# Shaping an antibody against a Lactococcus EIIB protein

A phenylalanine ringed by antibody side chains is the landmark of this site on the target, the EIIB component of a Lactococcus PTS system transporter. All structures and binding effects here are computed predictions, not experimental findings.

Target: MLQIGLFCTTSLSGTILIGLLKEKIKDFEKEIKVMSFPLSEVLMVGKDCDCILLSPQARFNYQKIKKEFSDEKLIMIPAEDFVSDDVSRIAEAIKAKLK

Starting antibody Fv: VH: QVQLVQSGAEVKKPGSSVKVSCKASGGTFGDIIIGWVRQAPGQGLEWVGSVILFDGTTNYARKFQGRVTITADKSSNIAYMELTSLRFEDTAVYYCARGLALVNLDDPSKKMYIIFVWGQGTTVTVSS VL: QSALTQPPSASGSPGQSVTISCTGTYNDMGDDNFVSWYQQHAGKVPKLMIFEDDKRPSGVPDRFSGSKSGNTASLTVSGLQAEDEADYYCSSNDLITTEVVFGGGTKLTVL

The two are predicted to dock like this:
């Protein structure tokens, strides 16, 4: 089972994005679990994830977080996609990383 | 698709109040800022203030402190801006705007707002 | 009074490049700030053209580019077209007051 961690500023946004994302990846050939966590927990919790999704609010800390994790694990959600609840690009990026 | 629809034009007398509404549709509501920007005739853009919809946190430009109240009803996705003690120079188009707050985890006092979507504007005219 | 300084006007001929500057202080334009640029055609609502100094939203032509160095941000419009004639505003945040700040705007004329 592959673990995806979504790191965002509020649980409401995390719940909504997880629901949208699960629908887009439901037919992926590997079993995936998606959970949300506070942005402040990324350095601790992210090490246990196969894929790390960062909400765009983390932009100031992106380079620090990138130094701690492989580029193969890390996806920064585009701010315009986050604002519009568009998970299409994120879903494609996840599928590409977890093949 | 994210859309913002504002209430209609208002004509007000000096000393009165105006309350402009902004209904948001589409998009994630919890982490999004609803901001207010005004533009007087022939002038540039001016920040009024904002509300974070999830927790009701507001930020008012110092120029408007004491005269502006910005609220949101997250159950209906409507934000409001109320401006009191109106003056002739408050005549402007008032835009609501949907954006994000960027945060700095190493310094929480540092925040940035990025505006992605603008409402159609509400003309407020203050005249006697 | 604008917190960020822009030239009041700029002009260019079709096909040329024009650069619009936006200058502030360290507190509103330094390394800890990100700059946005907005285009506003006459009588229309503003539209986001650049965010996070140099990123383009979907649907913005790649002839629009942004950069920031020191306390100065720049919007460059290459391959100038008639429809680029508009007012352009830079925006950032004052890191002390946390207010959004705008430049005074630049009227771009296409000759």
């Amino acid at each position: 089972m592959l673990q995806i961690g979504l790191f965002c500023t509020t649980s409401l946004s995390g719940t909504i994005l997880i629901g949208l994302l699960k629908e887009k990846i439901k037919d992926f050939e590997k079993e995936i679990k998606v959970m949300s966590f506070p942005l402040s927990e990324v350095l601790m919790v992210g090490k246990d994830c196969d894929c790390i999704l960062l909400s765009p609010q983390a932009r100031f800390n992106y380079q620090k977080i990138k130094k701690e994790f492989s580029d193969e694990k890390l996806i920064m959600i585009p701010a315009e996609d986050f604002v519009s609840d568009d998970v299409s690009r994120i879903a494609e990026a996840i599928k590409a990383k977890l093949k | 698709q994210v859309q913002l629809v504002q209430s209609g034009a208002e004509v007000k007398k000096p000393g009165s109040s105006v309350k402009v509404s902004c209904k948001a549709s589409g998009g994630t509501f919890g982490d999004i800022i609803i901001g207010w920007v005004r533009q007087a005739p022939g002038q540039g853009l001016e920040w009024v203030g904002s509300v974070i919809l999830f927790d009701g946190t507001t930020n008012y430009a110092r120029k408007f402190q004491g005269r502006v109240t910005i609220t949101a009803d997250k159950s209906s996705n409507i934000a409001y801006m109320e401006l009191t003690s109106l003056r002739f120079e408050d005549t402007a188009v008032y835009y609501c705007a949907r954006g994000l707050a960027l945060v700095n985890l190493d310094d929480p006092s540092k925040k940035m707002y990025i505006i992605f979507v603008w409402g159609q504007g509400t003309t407020v005219t203050v005249s006697s | 009074q604008s917190a960020l300084t822009q030239p009041p006007s700029a002009s260019g001929s079709p096909g040329q490049s024009v650069t619009i500057s936006c200058t502030g202080t360290y507190n509103d334009m330094g390394d800890d700030n990100f700059v946005s640029w907005y285009q506003q055609h006459a009588g229309k609502v503003p539209k986001l053209m650049i965010f996070e100094d140099d990123k383009r939203p979907s649907g913005v032509p790649d002839r629009f580019s942004g950069s920031k160095s020191g306390n100065t941000a720049s919007l460059t419009v290459s391959g100038l077209q008639a429809e680029d004639e508009a007012d352009y505003y830079c925006s950032s945040n004052d890191l002390i007051t946390t207010e959004v700040v705008f430049g005074g705007g630049t009227k771009l004329t296409v000759l």

Binder residues are marked VH or VL and numbered sequentially along each chain; unmarked residues belong to the target. Each trial modifies the parent sequence, meaning the best design so far, and changes carry forward only where stated.

## The Phe60 patch and the acidic edge

Q: Trial 1 changes VH Leu102 to Met and VL Phe34 to Ser. Both original residues rest against Arg59 and Phe60. How is the variant predicted to fare against the parent sequence?

A: Likely far worse, with no reliable binding pose. Losing an aromatic ring while loosening a branched side chain may undermine this shared patch.

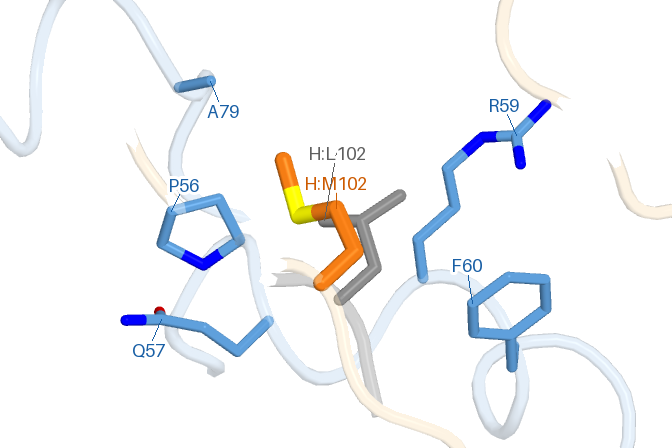
VH Leu102 to Met near Arg59 and Phe60, with the old side chain gray, the new one orange and target residues blue. In every panel, a dashed line is a polar contact in that particular model; only those that persist from model to model count as bonds in the text.

Q: Trial 2 changes VH Gly30, which grazes Thr10 and Ser13, to Ser, and VH Asn104, which lies against Phe60, to Ala. Is predicted binding up, down or flat?

A: Down. VH Ser30 reaches Phe82 and VH Ala104 still meets Phe60, but VH Asp106 loses its hydrogen bond to Asn61 and VH Val2 leaves Ser84. Those losses may outweigh the gains.

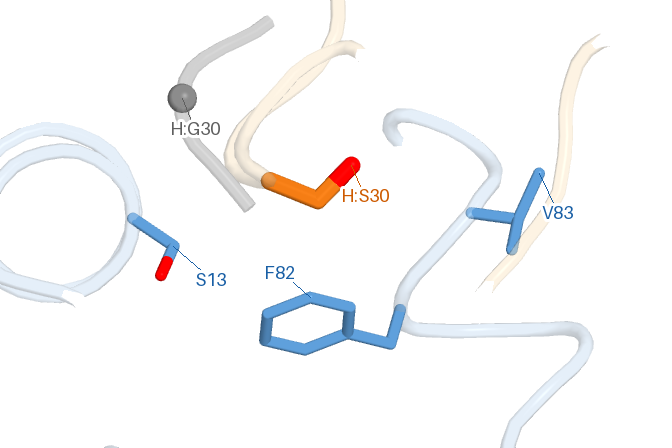
VH Gly30 to Ser near Ser13, Phe82 and Val83, with the old binder laid onto the new pose.

Q: Trial 3 changes VL Pro57 to Trp and VL Ser58 to Arg. The proline skims Glu80, and the serine hydrogen-bonds to it. Is stronger binding predicted?

A: Yes, and both changes carry forward. VL Trp57 covers Ala79, Glu80 and Val83, while VL Arg58 forms salt bridges with Asp81 and Asp86, despite nearby Arg89. Broader packing, charge pairing or both could explain the gain.

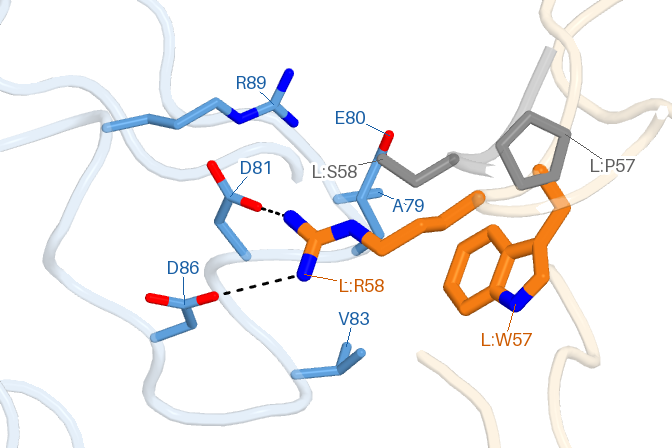
VL Pro57 to Trp and VL Ser58 to Arg near Ala79, Glu80, Asp81, Val83 and Asp86.

## CDR-H1 and the neighboring contacts

Q: Trial 4 changes VH Asp31, hydrogen-bonded to Thr9 and Ser13, to Thr, and VH Phe116, which touches Val83, to Glu. Gain, loss or no change in predicted binding?

A: A large loss, leaving no dependable pose. A carboxylate is probably a poor replacement for a ring beside nonpolar Val83, though either change could contribute.

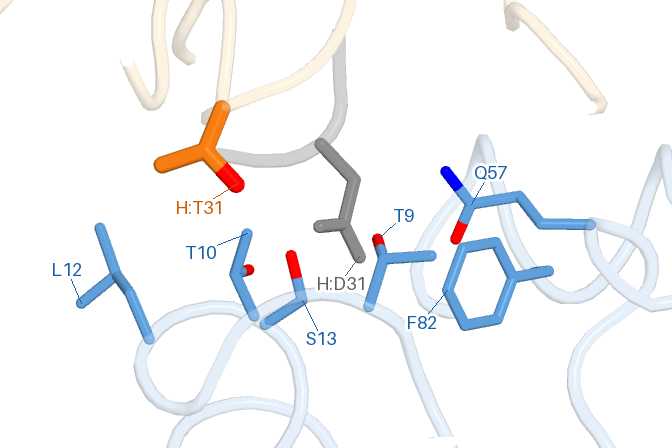
VH Asp31 to Thr near Thr9 and Ser13, with the variant laid onto the earlier pose.

Q: Trial 5 changes VH Gly30, at the fringe of Thr10 and Ser13, to Glu, and VH Leu102, against Gln57, Arg59 and Phe60, to Phe. True or false: modelled binding weakens?

A: True. VH Phe102 trades Arg59 for Pro56, and VH Glu30 makes little contact. The hydrogen bonds from VH Thr28 to Asp85 and the bridge from VL Arg58 to Asp81 disappear, suggesting that the added bulk shifts the fit.

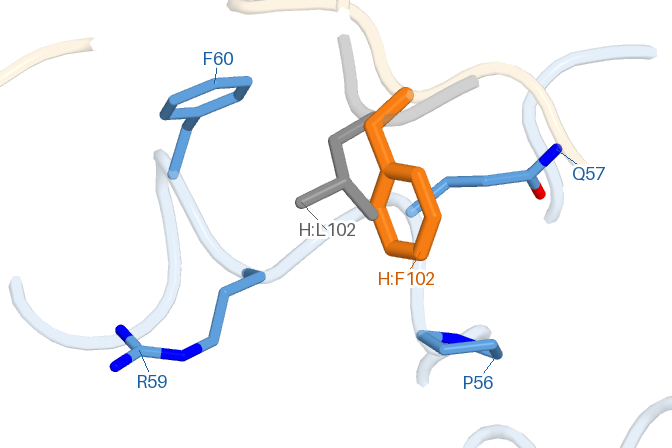
VH Leu102 to Phe near Pro56, Gln57, Arg59 and Phe60.

Q: Trial 6 changes VH Gly27, which brushes Val83, Ser84 and Asp85, to Glu, and VL Phe51, against Ala79, to Tyr. Would this improve predicted binding?

A: No, it is a setback. VL Tyr51 adds contact with Glu80, but VH Thr28 loses its hydrogen bonds to Asp85. That aspartate may repel the new glutamate and displace the loop.

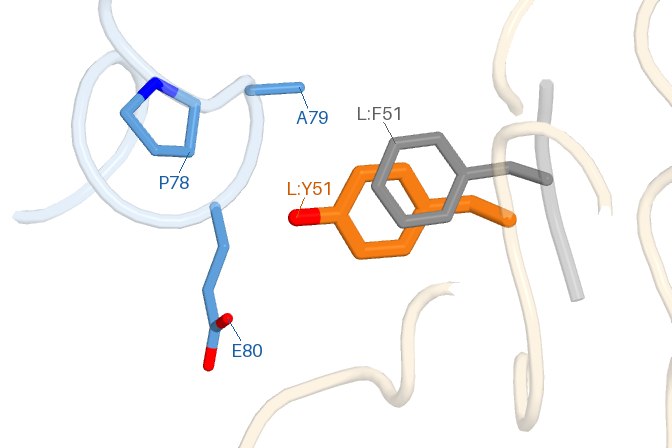
VL Phe51 to Tyr near Pro78, Ala79 and Glu80.

Q: Trial 7 changes VH Thr28 to Lys, VL Trp57 to Pro, VL Arg58 to Ser and VL Ile96 to Ser. The threonine hydrogen-bonds to Asp85, the tryptophan and arginine engage the surface around Glu80, and the isoleucine has no steady contact. How should the variant fare?

A: Likely far worse, and no convincing complex emerges. Undoing trial 3 probably costs something, and the lysine may disturb the bonding to Asp85.

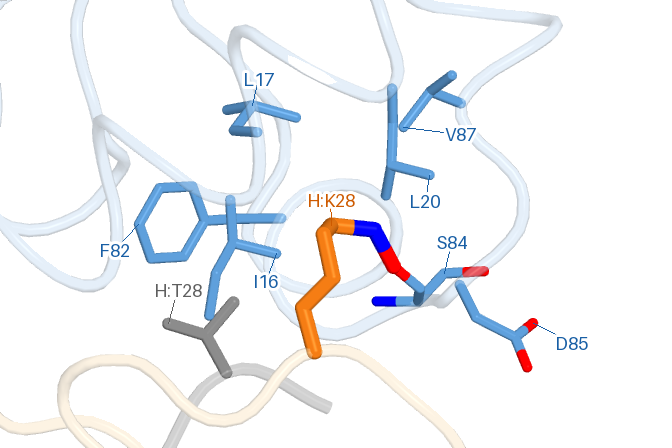
VH Thr28 to Lys near Phe82, Ser84 and Asp85.

## The CDR-H3 tip and Asn61

Q: Trial 8 changes VH Asp31 to Ala, VH Ala101 to Val, VH Asn104 to Asp and VH Leu105 to Tyr. In order, the originals contact Thr9 and Ser13; Gln57; Phe60; and Leu39 and Asn61. Is computed binding up, down or flat?

A: Up, and all four changes carry forward. VH Asp104 adds a hydrogen bond to Asn61, and VH Tyr105 extends to Ser40 and Val42. These gains may outweigh lost hydrogen bonds, including those at VH positions 31 and 101, but no change is isolated.

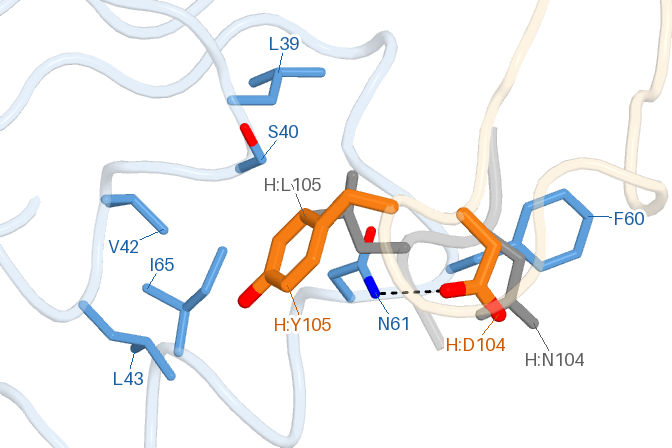
VH Leu105 to Tyr and VH Asn104 to Asp near Leu39, Ser40, Val42, Phe60 and Asn61.

Q: Trial 9 changes VH Phe54, which now only grazes Leu12, to Leu, and VL Arg58, now simply resting on Glu80, to Ser. Is stronger binding predicted?

A: No, it appears comparable. VH Leu54 settles against Thr10 and Leu12, while VL Ser58 scarcely reaches Glu80. The effects may cancel, or both may be small.

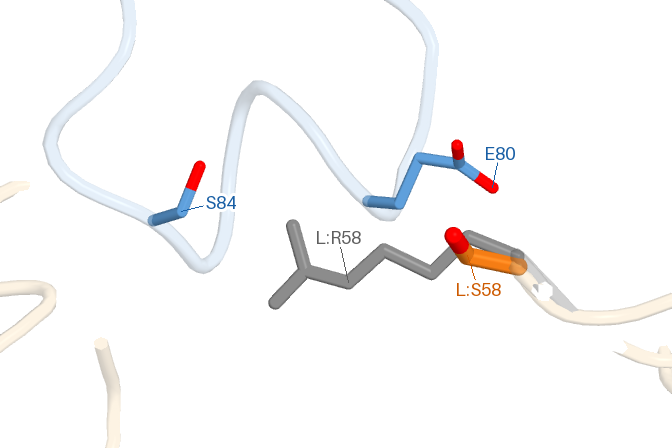
VL Arg58 to Ser near Glu80 and Ser84.

Q: Trial 10 changes VH Gly27 to Ala, VH Leu102 to Ala, VH Asp104 to Lys and VH Met112 to Leu. The glycine skims Asp85; the others surround Phe60, with the aspartate also bonding to Asn61. Predicted gain, loss or no change?

A: A large loss, with no trustworthy pose. Shrinking one neighbor of Phe60 and reversing another's charge plausibly dismantles its enclosure.

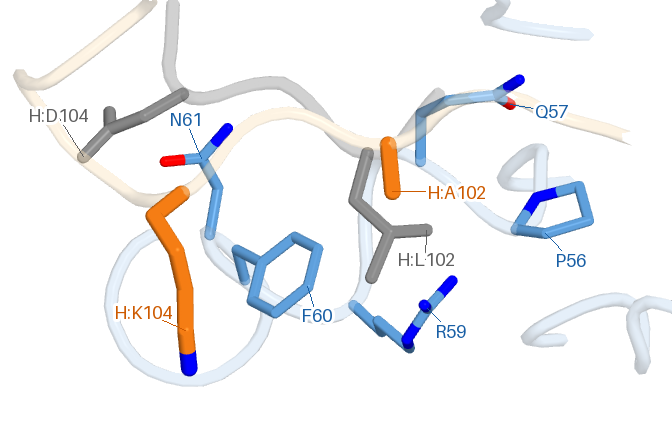
VH Leu102 to Ala and VH Asp104 to Lys near Arg59, Phe60 and Asn61.

Q: Trial 11 changes VH Phe54, lightly touching Leu12, to Gln, and VH Asp104, engaging Phe60 and Asn61, to Glu. True or false: expected binding falls below that of the parent sequence?

A: True, by a wide margin, and the pose becomes uncertain. Glutamate keeps the charge but may be too long for the bond to Asn61. Losing the aromatic ring could also matter.

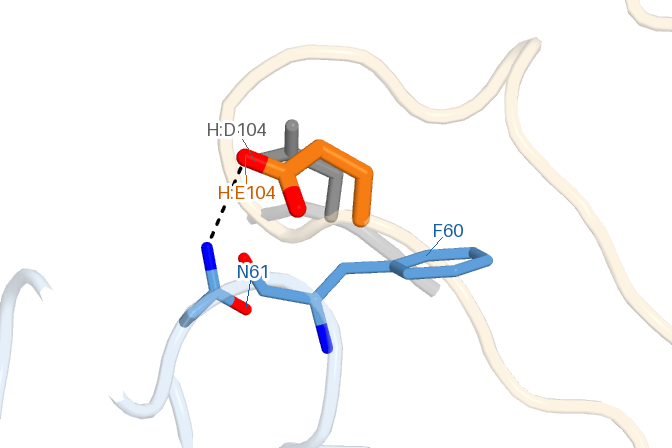
VH Asp104 to Glu near Phe60 and Asn61.

Q: Trial 12 changes VH Tyr105, against Leu39, Ser40, Val42 and Asn61, to Leu, and VH Lys110, against Phe60, to Arg. Would predicted binding improve?

A: No, it is a lateral move. VH Leu105 gives up Val42 but keeps the backbone bond to Asn61, VH Arg110 still meets Phe60, and VH Asp106 regains its bond to Asn61. The tyrosine therefore seems dispensable.

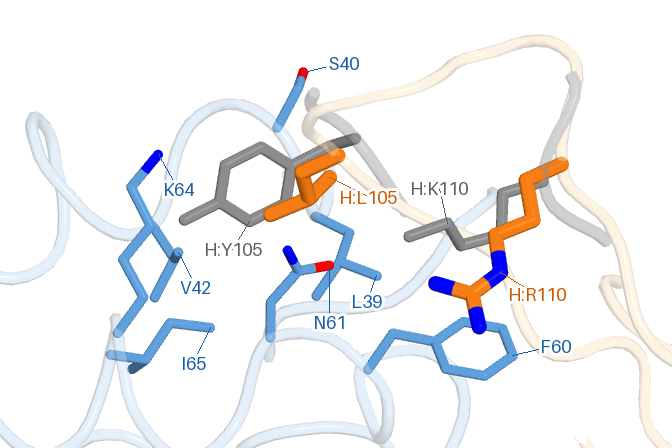
VH Tyr105 to Leu and VH Lys110 to Arg near Leu39, Val42, Phe60 and Asn61.

Q: Trial 13 changes VH Phe54 to Leu, VH Asp104 to Phe, VH Tyr105 to His and VH Lys110 to Tyr. The first original brushes Leu12; the rest span Phe60, Asn61 and the Leu39 patch. How would the variant fare?

A: Likely far worse, without a settled pose. VH Leu54 is tolerated in trial 9, so suspicion falls on the CDR-H3 changes, which may crowd Phe60 and remove a partner for Asn61.

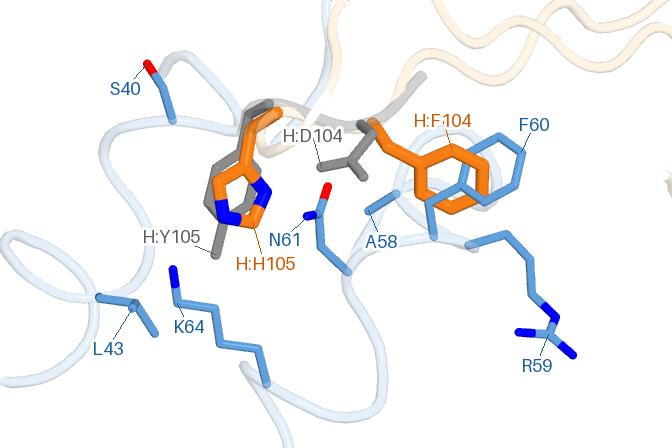
VH Tyr105 to His and VH Asp104 to Phe near Ser40, Phe60 and Asn61, with the variant laid onto the earlier pose.

## Around Phe82, Gln57 and Arg59

Q: Trial 14 changes VH Gly27 to Gln, VH Phe29 to Leu, VH Ile32 to Leu and VL Phe51 to Trp. VH Phe29 nestles against Leu17, Phe82, Val83 and Asp85; the others respectively graze Asp85, touch Val83 and touch Ala79. Is predicted binding up, down or flat?

A: Down. VH Leu29 makes no steady contact and VH Leu100 leaves Val83, although VH Leu32 adds Phe82. Leucine may be too small to replace the ring in this hydrophobic patch.

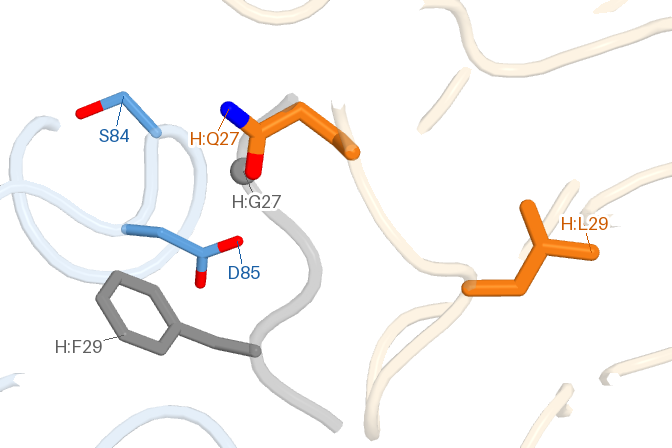
VH Phe29 to Leu and VH Gly27 to Gln near Ser84 and Asp85, with the old binder laid onto the new pose.

Q: Trial 15 changes VH Val103 to Tyr, VH Asp104 to Gly, VH Tyr105 to Leu and VL Phe34 to Tyr. The valine's backbone bonds to Gln57, the next two bond to Asn61, and the phenylalanine meets Arg59 and Phe60. Is stronger binding predicted?

A: No, it appears far weaker, with no reliable pose. VH Leu105 is tolerated elsewhere, so a distorted CDR-H3 or the added hydroxyl on VL Tyr34 is a likelier cause.

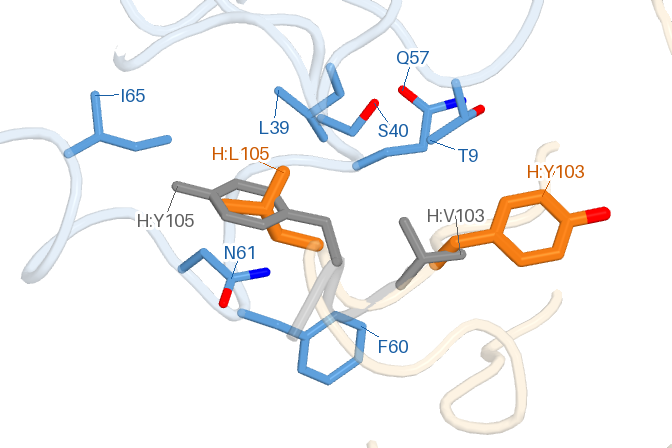
VH Tyr105 to Leu and VH Val103 to Tyr near Leu39, Gln57, Phe60 and Asn61.

Q: Trial 16 changes VH Leu102, against Arg59 and Phe60, to His, and VL Lys55, close to the like-charged Arg59, to Phe. Gain, loss or no change in modelled binding?

A: A large loss, and the binder cannot be placed with confidence. Any relief of repulsion may be outweighed by putting polar histidine in a position suited to nonpolar packing.

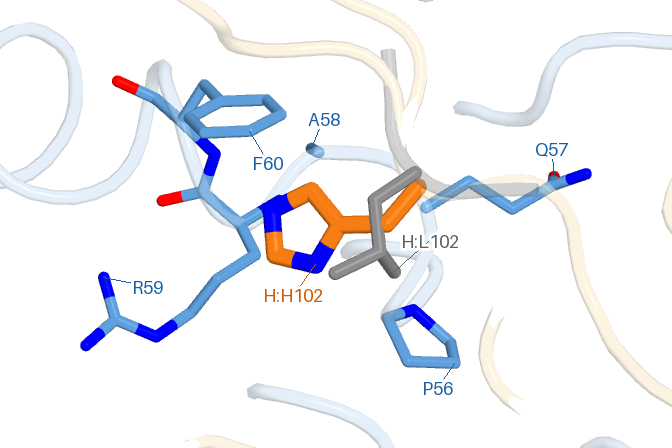
VH Leu102 to His near Arg59 and Phe60, with the variant laid onto the earlier pose.

Q: Trial 17 changes VH Gly27 to Ser, VH Val103 to Ile, VL Glu52 to Trp and VL Trp57 to His. The originals respectively skim Asp85, bond to the Gln57 backbone, form a salt bridge with Arg59 and lean on Glu80. True or false: predicted binding weakens?

A: True, greatly. VL Trp52 touches Arg59 without pairing its charge, and VH Ile103 loses the backbone bond. New polar contacts from VL His57 and VL Arg58 to Glu80 apparently cannot compensate.

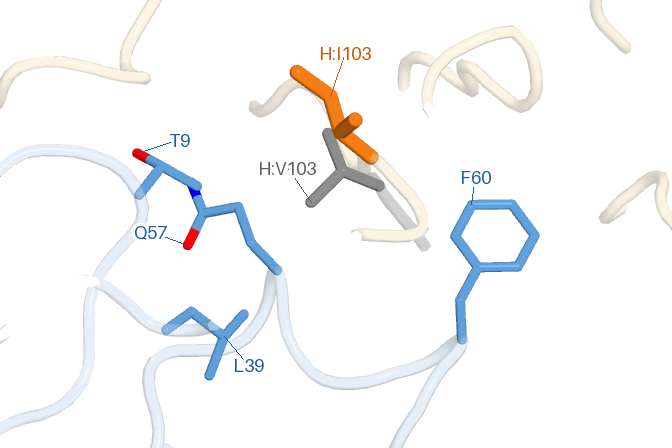
VH Val103 to Ile near Thr9, Leu39, Gln57 and Phe60.

Q: Trial 18 changes VH Gly30, which grazes Thr10 and Ser13, to Val, and VH Gly99, which has no steady contact, to Ala. Would predicted binding improve?

A: Yes, and both changes are kept. VH Val30 only brushes Ser13 and VH Ala99 still lacks steady contact, so their contacts do not explain the gain. Elsewhere, VH Leu100 trades Val83 for Ala79 and VL Phe51 adds Glu80. Replacing flexible glycines may steady the loops.

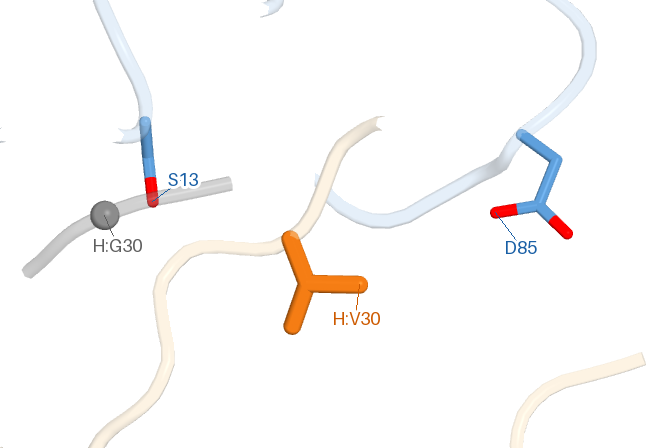
VH Gly30 to Val near Ser13 and Asp85, with the old binder laid onto the new pose.

## The whole interface

The best design combines trials 3, 8 and 18 and is predicted to bind far better than the start.

Final sequence: VH: QVQLVQSGAEVKKPGSSVKVSCKASGGTFVAIIIGWVRQAPGQGLEWVGSVILFDGTTNYARKFQGRVTITADKSSNIAYMELTSLRFEDTAVYYCARALVLVDYDDPSKKMYIIFVWGQGTTVTVSS VL: QSALTQPPSASGSPGQSVTISCTGTYNDMGDDNFVSWYQQHAGKVPKLMIFEDDKRWRGVPDRFSGSKSGNTASLTVSGLQAEDEADYYCSSNDLITTEVVFGGGTKLTVL

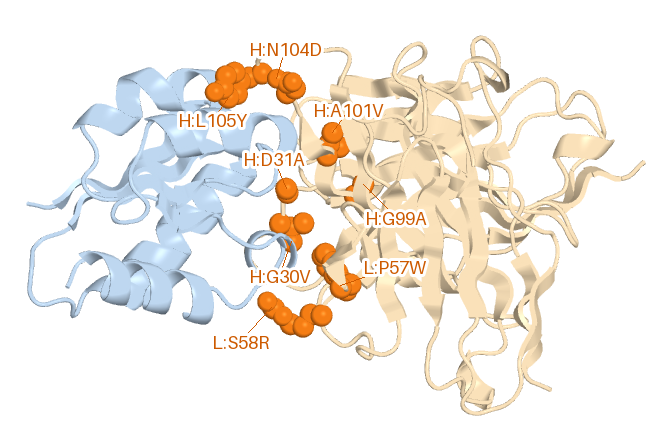
The final complex, with the target pale blue, the binder pale orange and side chains that differ from the start as orange spheres.

Because every trial bundles changes, preferences at single positions are inferences. The predictions favor enclosing Arg59 and Phe60 with nonpolar VH Leu102 and VL Phe34, supported by VH Met112 on the ring and acidic VL Glu52 on the charge. Nearby, they favor compact VH Val103 with its backbone bond to Gln57, short polar VH Asp104 facing Asn61, and tyrosine or leucine at VH position 105.

The surface around Ala79, Phe82 and Val83 appears to suit large hydrophobic side chains: VH Phe29, VH Leu100, VH Phe116 and VL Trp57. VH Val30 and VH Ala99 are favored as a pair, while VL position 58 seems to accept arginine or serine.

The predictions argue against replacing VH Leu102, putting a long side chain or glycine at VH position 104, bringing acids beside Val83 or Asp85, and giving up the salt bridge to Arg59.